Researcher: This site mixes greasy methionines and leucine with lysines, an arginine and several acids, so a binder has to cover nonpolar surface without stranding the charges around it. The target is the tRNA-binding domain of the phenylalanine--tRNA ligase beta subunit from Lactiplantibacillus plantarum, and the binder is a nanobody, numbered sequentially along its chain.

The target sequence: SEGLKKVVVGHVLTCEPHPDSDHLHVCQVDVGESEPLQIVCGAPNVAAGEKVIVALPNSWIGGHTKIKKSKMRGVPSNGMLCALDELGFDEKLVPKEVADGIFILPDDATPGDPVF

The starting nanobody: QVQLQESGGGLVQAGGSLRLSCTTSGFTFSSYYMSWFRQAPGEEREFVGAINRSGSGADYADSVKGRFTISRDNAKNTFYLQMNSLKTEDTAVYYCAKGGPFYPPEPPEQYAYWGQGTQVTVSS

Folding the sequences together gives this model.
């Protein structure tokens, strides 16, 4: 299906430690809308300034049912920052440098553009 | 063929301890958050805790924080729930679930892959 229509480019505007976790970060992510989305992420490589792959609410990602608005340790999260294997790429074919975190897009990617 | 199987449940007296295991296959276990949930009779399935892919960090629901500890052994494709200072309120079927690589949601409907569950009964 076209659940991937809700998989878009995001630009991480801020990325702060989660107040109740030693490994989660709370990010404000520009997805081409009037307001950024708050998204919680557990990846070691998430940082402000990055271009990322965002699965918006109501997207369908392999291995998950349907991405919805959620909470992590009481903090709302309005999507998911994606690793390549969550998009169906074979982990064995993905180089380690790319497989060890969320996927970082080139700096010229435009927030809100469909990734596919 | 993602498969998850819990074990280690049983009957234990209040104040006691119990250790649950979740053995996995069909995916690269070391690449994913893993989560524990539980469901008491007449209740919805609730988040217990989650552990990141390396085992370096774990998060817990407030009701179990300080009493329960999640750990993992990536060489054995297994993760664990150590439950100490058990209360009668901890009586439930405990489930393991496969998270995303960096995504440990609390709502159970965000998880596609579950074990069959193991019963823990805490008696007074």

Modeller: Every structure and outcome here is computed, with no binding measurements behind it. Each design is compared with its parent, the best design up to that point.

Researcher: What does P105S, in the binder's CDR3, do to binding strength?

Modeller: Predicted binding decreases, so the parent stays. The proline only grazes target S70, K71 and M72, and the serine design has no reliable pose. Such light contacts don't explain the loss, though proline's rigid ring may help shape the loop.

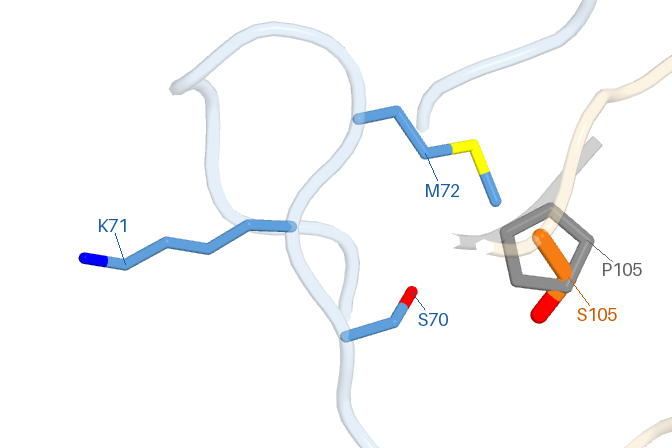
P105S beside target S70, K71 and M72, with the old side chain gray, the new one orange and target residues blue. Each close-up shows one of several predicted models, with close polar atoms joined by dashes; the discussion ignores those that don't recur across predictions.

Researcher: Is Y103R a stronger binder than the parent?

Modeller: No, it is predicted to be equivalent, and the tyrosine stays. Its ring, in CDR3, rests against target M72 and M80. Arginine's long hydrocarbon stem might do similar work, but its placement is too uncertain to say.

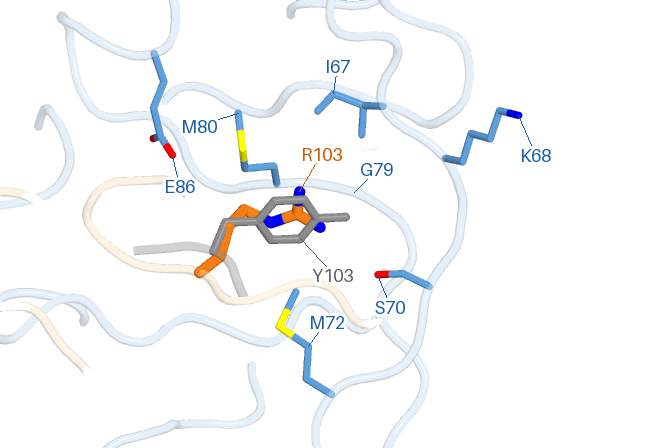
Y103R among target residues including S70, M72, M80 and E86.

Researcher: Would dropping P101A mean missing a better binder?

Modeller: Yes, it is predicted to bind better, and it becomes the parent. This CDR3 proline lies against target A83 and E86. Alanine keeps the E86 contact and adds a hydrogen bond to it from the backbone, while binder Y32 loses its bond to target D85. Alanine has the backbone NH that proline lacks, and offering that donor to an acid plausibly explains the gain.

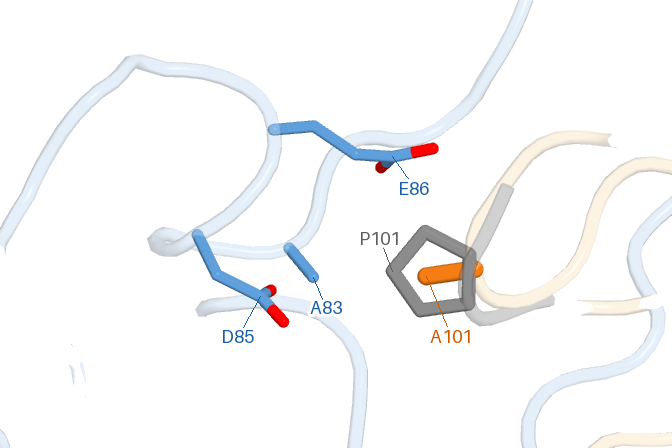
P101A with target A83, D85 and E86.

Researcher: With A101 in place, is binding diminished by P105S?

Modeller: No, modelled binding is undiminished, but it is no better, so the swap is left behind. Where proline skims the surface, serine hydrogen-bonds to target S70. Binder F47 and D59 gain contact with target M72, while binder Y103 loses it and binder P107 leaves target S70. These shifts may cancel.

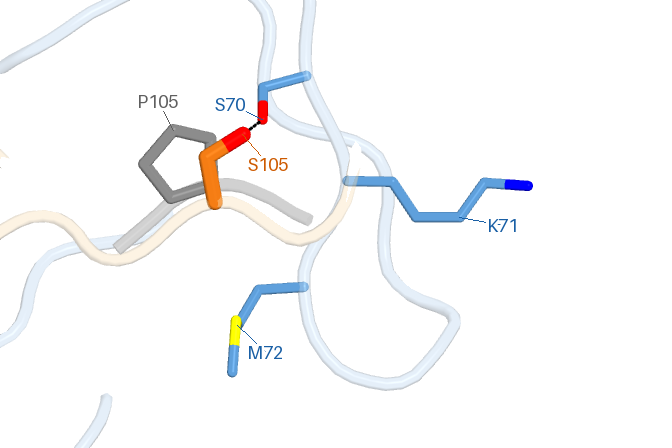
P105S with target S70, K71 and M72.

Researcher: Is binding lower or higher after Q110E?

Modeller: Slightly lower in the prediction, so glutamine stays. At this CDR3 position both residues lean on target K68 and hydrogen-bond to its backbone, and glutamate also touches target S70. Binder S31 and R53 gain polar contacts with target acids, while hydrogen bonds from binder T28 to target E91 and binder Y103 to target S70 disappear. No single contact explains the dip, but an acid beside a lysine is clearly no automatic gain.

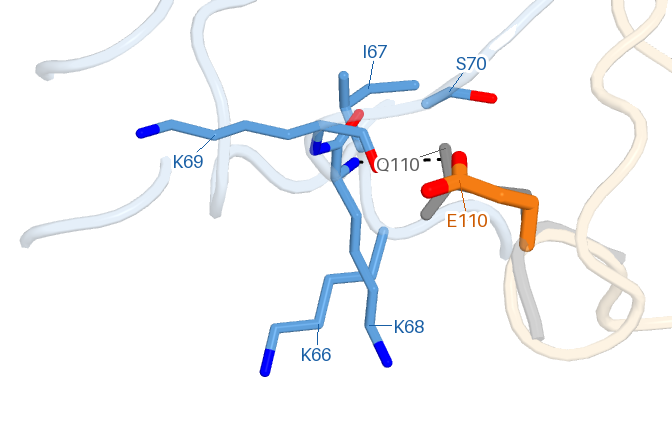
Q110E along the target stretch from K66 to S70.

Researcher: Would P104I be a step backward?

Modeller: Yes, computed binding worsens, and the parent stands. This CDR3 proline nestles against target L24 and M72, whereas the isoleucine design finds no dependable pose. Both residues are nonpolar, which suggests that the compact ring or its hold on the backbone matters beyond greasiness alone.

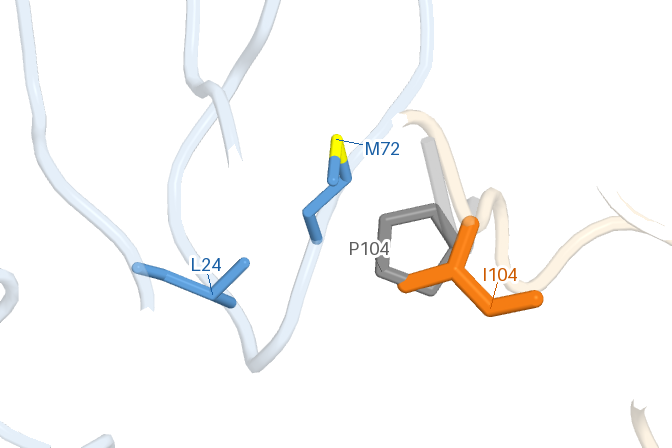
P104I with target L24 and M72.

Researcher: What is the impact of D59Q, in CDR2?

Modeller: Predicted binding strength falls sharply, so aspartate stays. It hydrogen-bonds to target S21 and H23 and lies against target R73. With glutamine, the complex can't be placed with confidence. A short, charged acceptor probably suits this polar corner, and glutamine both adds length and removes the charge.

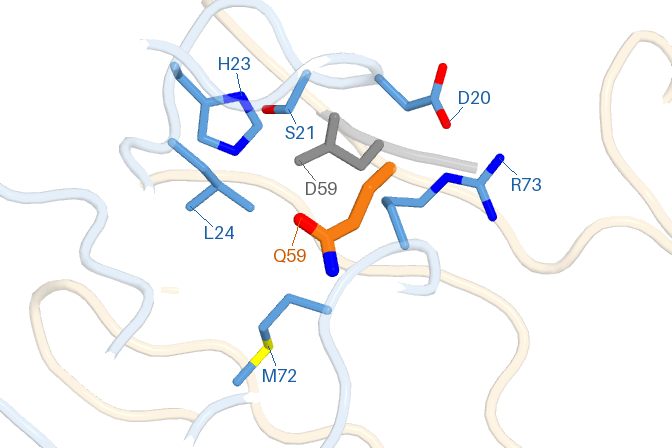
D59Q among target residues including S21, H23 and R73.

Researcher: Does G100L make a stronger binder than the parent?

Modeller: Yes, far stronger by prediction, and it becomes the parent, carrying A101 along. Glycine at this CDR3 position hardly reaches target E86, while leucine settles onto target T65 and M80. Binder Y103 also gains contact with target V40 and S77, including a hydrogen bond to the serine, although binder Y33 loses its packing against target H23. Leucine likely covers nonpolar surface that glycine leaves open, and may help seat the nearby Y103.

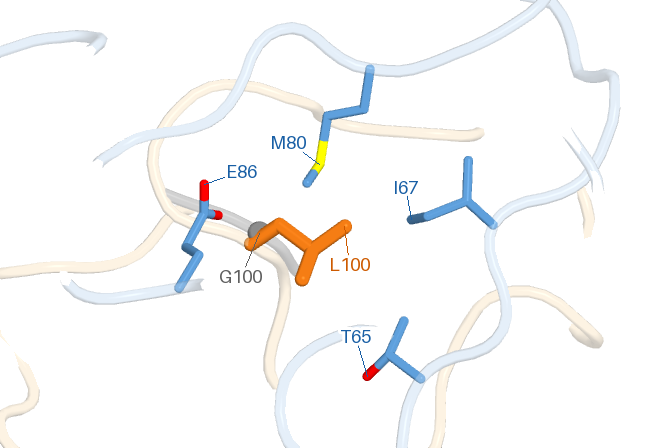
G100L with target T65, I67, M80 and E86.

Researcher: On the L100 parent, would passing over P105S cost us a better binder?

Modeller: No, it is expected to bind about the same, and proline remains. Serine again trades a glancing touch for a hydrogen bond to target S70. Binder Y103 gains contacts with target K68 and S70, but gives up target V40 and its bond to target S77. The new hydrogen bond seems to come with a rearrangement that yields no net benefit.

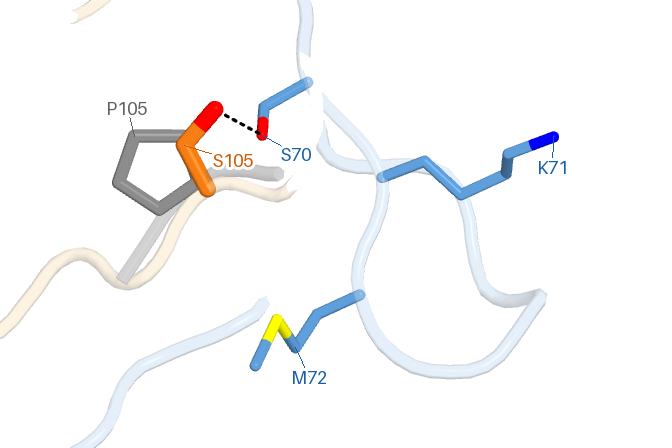
P105S in the L100 background, with target S70, K71 and M72.

Researcher: Is binding diminished in the Q110D design?

Modeller: Yes, predicted binding is diminished, and the swap is discarded. In this parent, glutamine hydrogen-bonds to the backbone of target K66 and K68 and rests on the latter. Aspartate bonds to target S70 instead, and binder Y103 loses target V40. Aspartate is probably too short to hold that stretch of backbone, which fits the milder loss with glutamate, where the bond to target K68 survives.

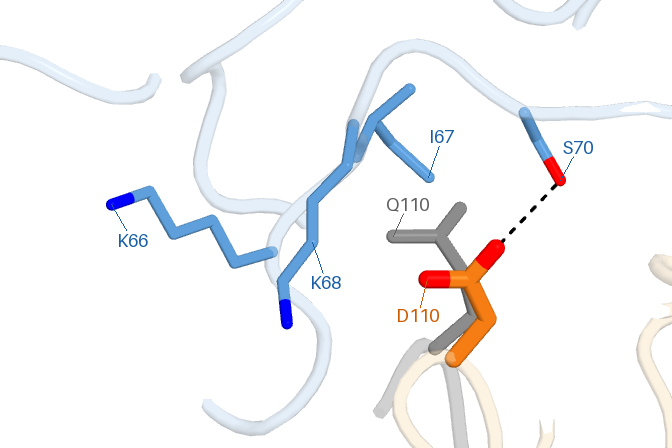
Q110D with target K66, I67, K68 and S70.

Researcher: Does P105V leave binding lower or higher?

Modeller: Much lower, as modelled, so the parent is unchanged. Proline brushes target S70, K71 and M72, but valine makes no lasting contact. Farther off, binder D59 loses its bond to target S21, binder Y60 loses its bond to target R73, and binder R53 moves from target A99 to target D100. Valine branches close to the backbone and may distort the loop in a way that the smaller serine sometimes avoids.

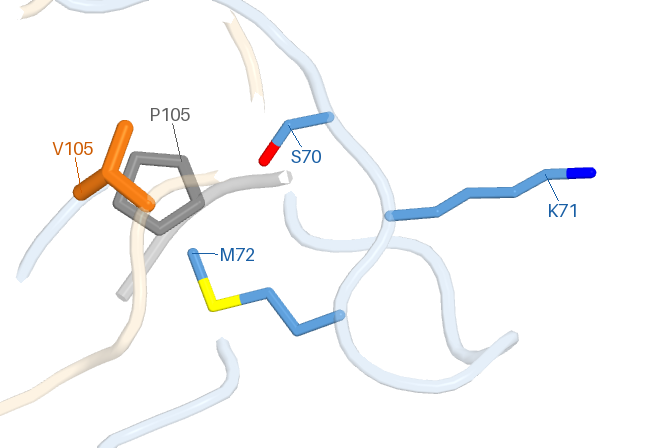
P105V with target S70, K71 and M72.

Researcher: Would T28K, in CDR1, set this binder back?

Modeller: No, the prediction is more like standing still, and threonine stays. Its hydrogen bond to target E91 gives way to a faint touch from lysine, with no salt bridge despite the opposite charges. Perhaps this contact contributes little, or small gains elsewhere, such as binder Y33 against target H23, make up for it.

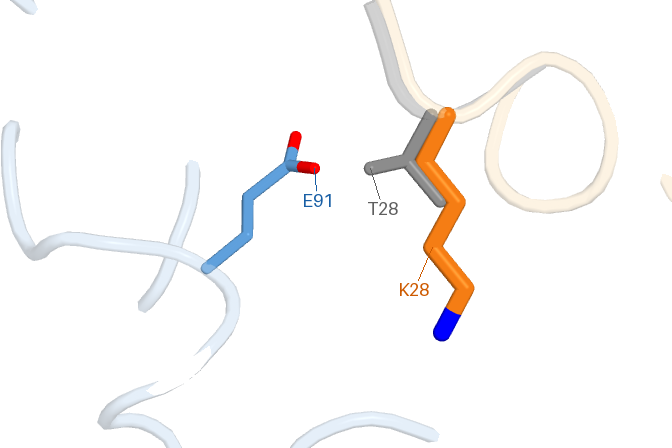
T28K with target E91.

Researcher: How does Y103T affect binding strength?

Modeller: Computed binding decreases, so tyrosine is retained. Here it spans target V40, M72, S77, G79 and M80, hydrogen-bonding to S77 and the G79 backbone. Threonine touches only the methionines, and binder Q110 also loses its bonds to the target backbone. Reach seems important, which could explain why the long arginine is tolerated, though that comparison uses a different parent.

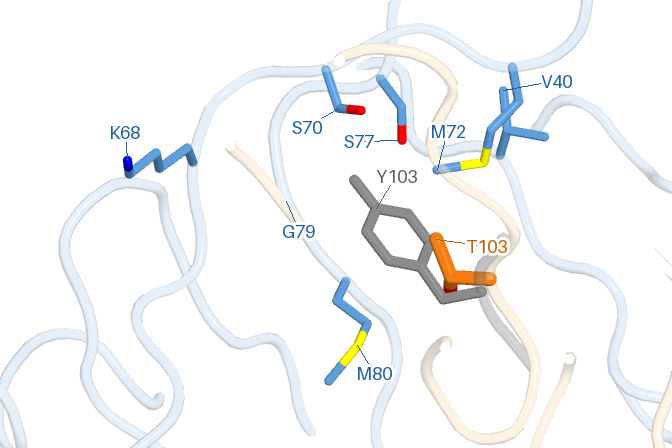
Y103T among target residues including V40, M72, S77, G79 and M80.

Researcher: Is P107D a stronger binder than the parent?

Modeller: Yes, it is predicted to be slightly stronger, and it is carried forward. This CDR3 proline sits against target S70, whereas aspartate only grazes target K69 and S70, and binder Q110 loses its bond to the backbone of target K66. The contacts don't explain the gain. A loose attraction to the nearby target lysines is possible, but this aspartate forms no salt bridge.

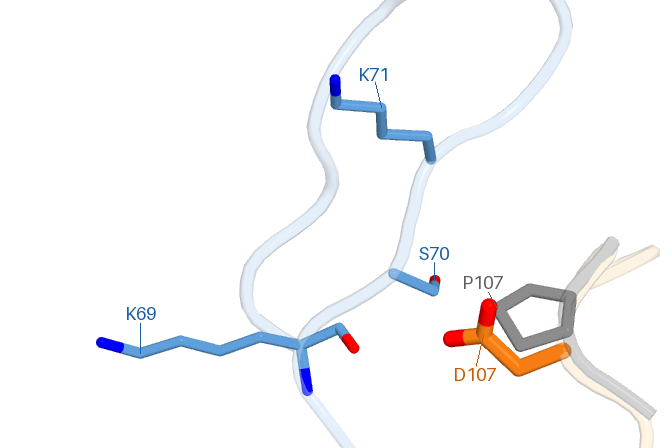
P107D with target K69, S70 and K71.

Researcher: Which design comes out best overall?

Modeller: G100L+P101A+P107D, which is predicted to bind far better than the start, with moderate confidence in its interface.

Its sequence: QVQLQESGGGLVQAGGSLRLSCTTSGFTFSSYYMSWFRQAPGEEREFVGAINRSGSGADYADSVKGRFTISRDNAKNTFYLQMNSLKTEDTAVYYCAKGLAFYPPEDPEQYAYWGQGTQVTVSS

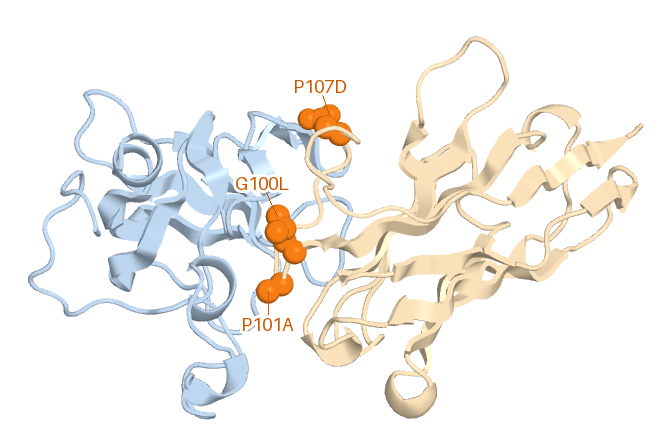
The whole final complex, with the target pale blue, the binder pale orange and the side chains of G100L+P101A+P107D as orange spheres.

Researcher: So what does this target want from a binder?

Modeller: The predictions favor a CDR3 that covers the surface around target M72 and M80. On the binder, that means a nonpolar side chain such as leucine at 100, a far-reaching one such as tyrosine at 103, and proline at 104. Binder F102 lies across target G42, A43 and P44 and pairs backbones with G42, though no swap tests it.

Around that core, they favor well-placed polar groups on the binder: a free backbone NH at 101 for target E86, aspartate at 59 for target S21, H23 and R73, and glutamine at 110 for the backbone of target K68. Aspartate at 107 is a small extra. They offer no reward for lysine at 28 or serine at 105, and argue against isoleucine at 104, valine at 105, threonine at 103, acids at 110 and glutamine at 59.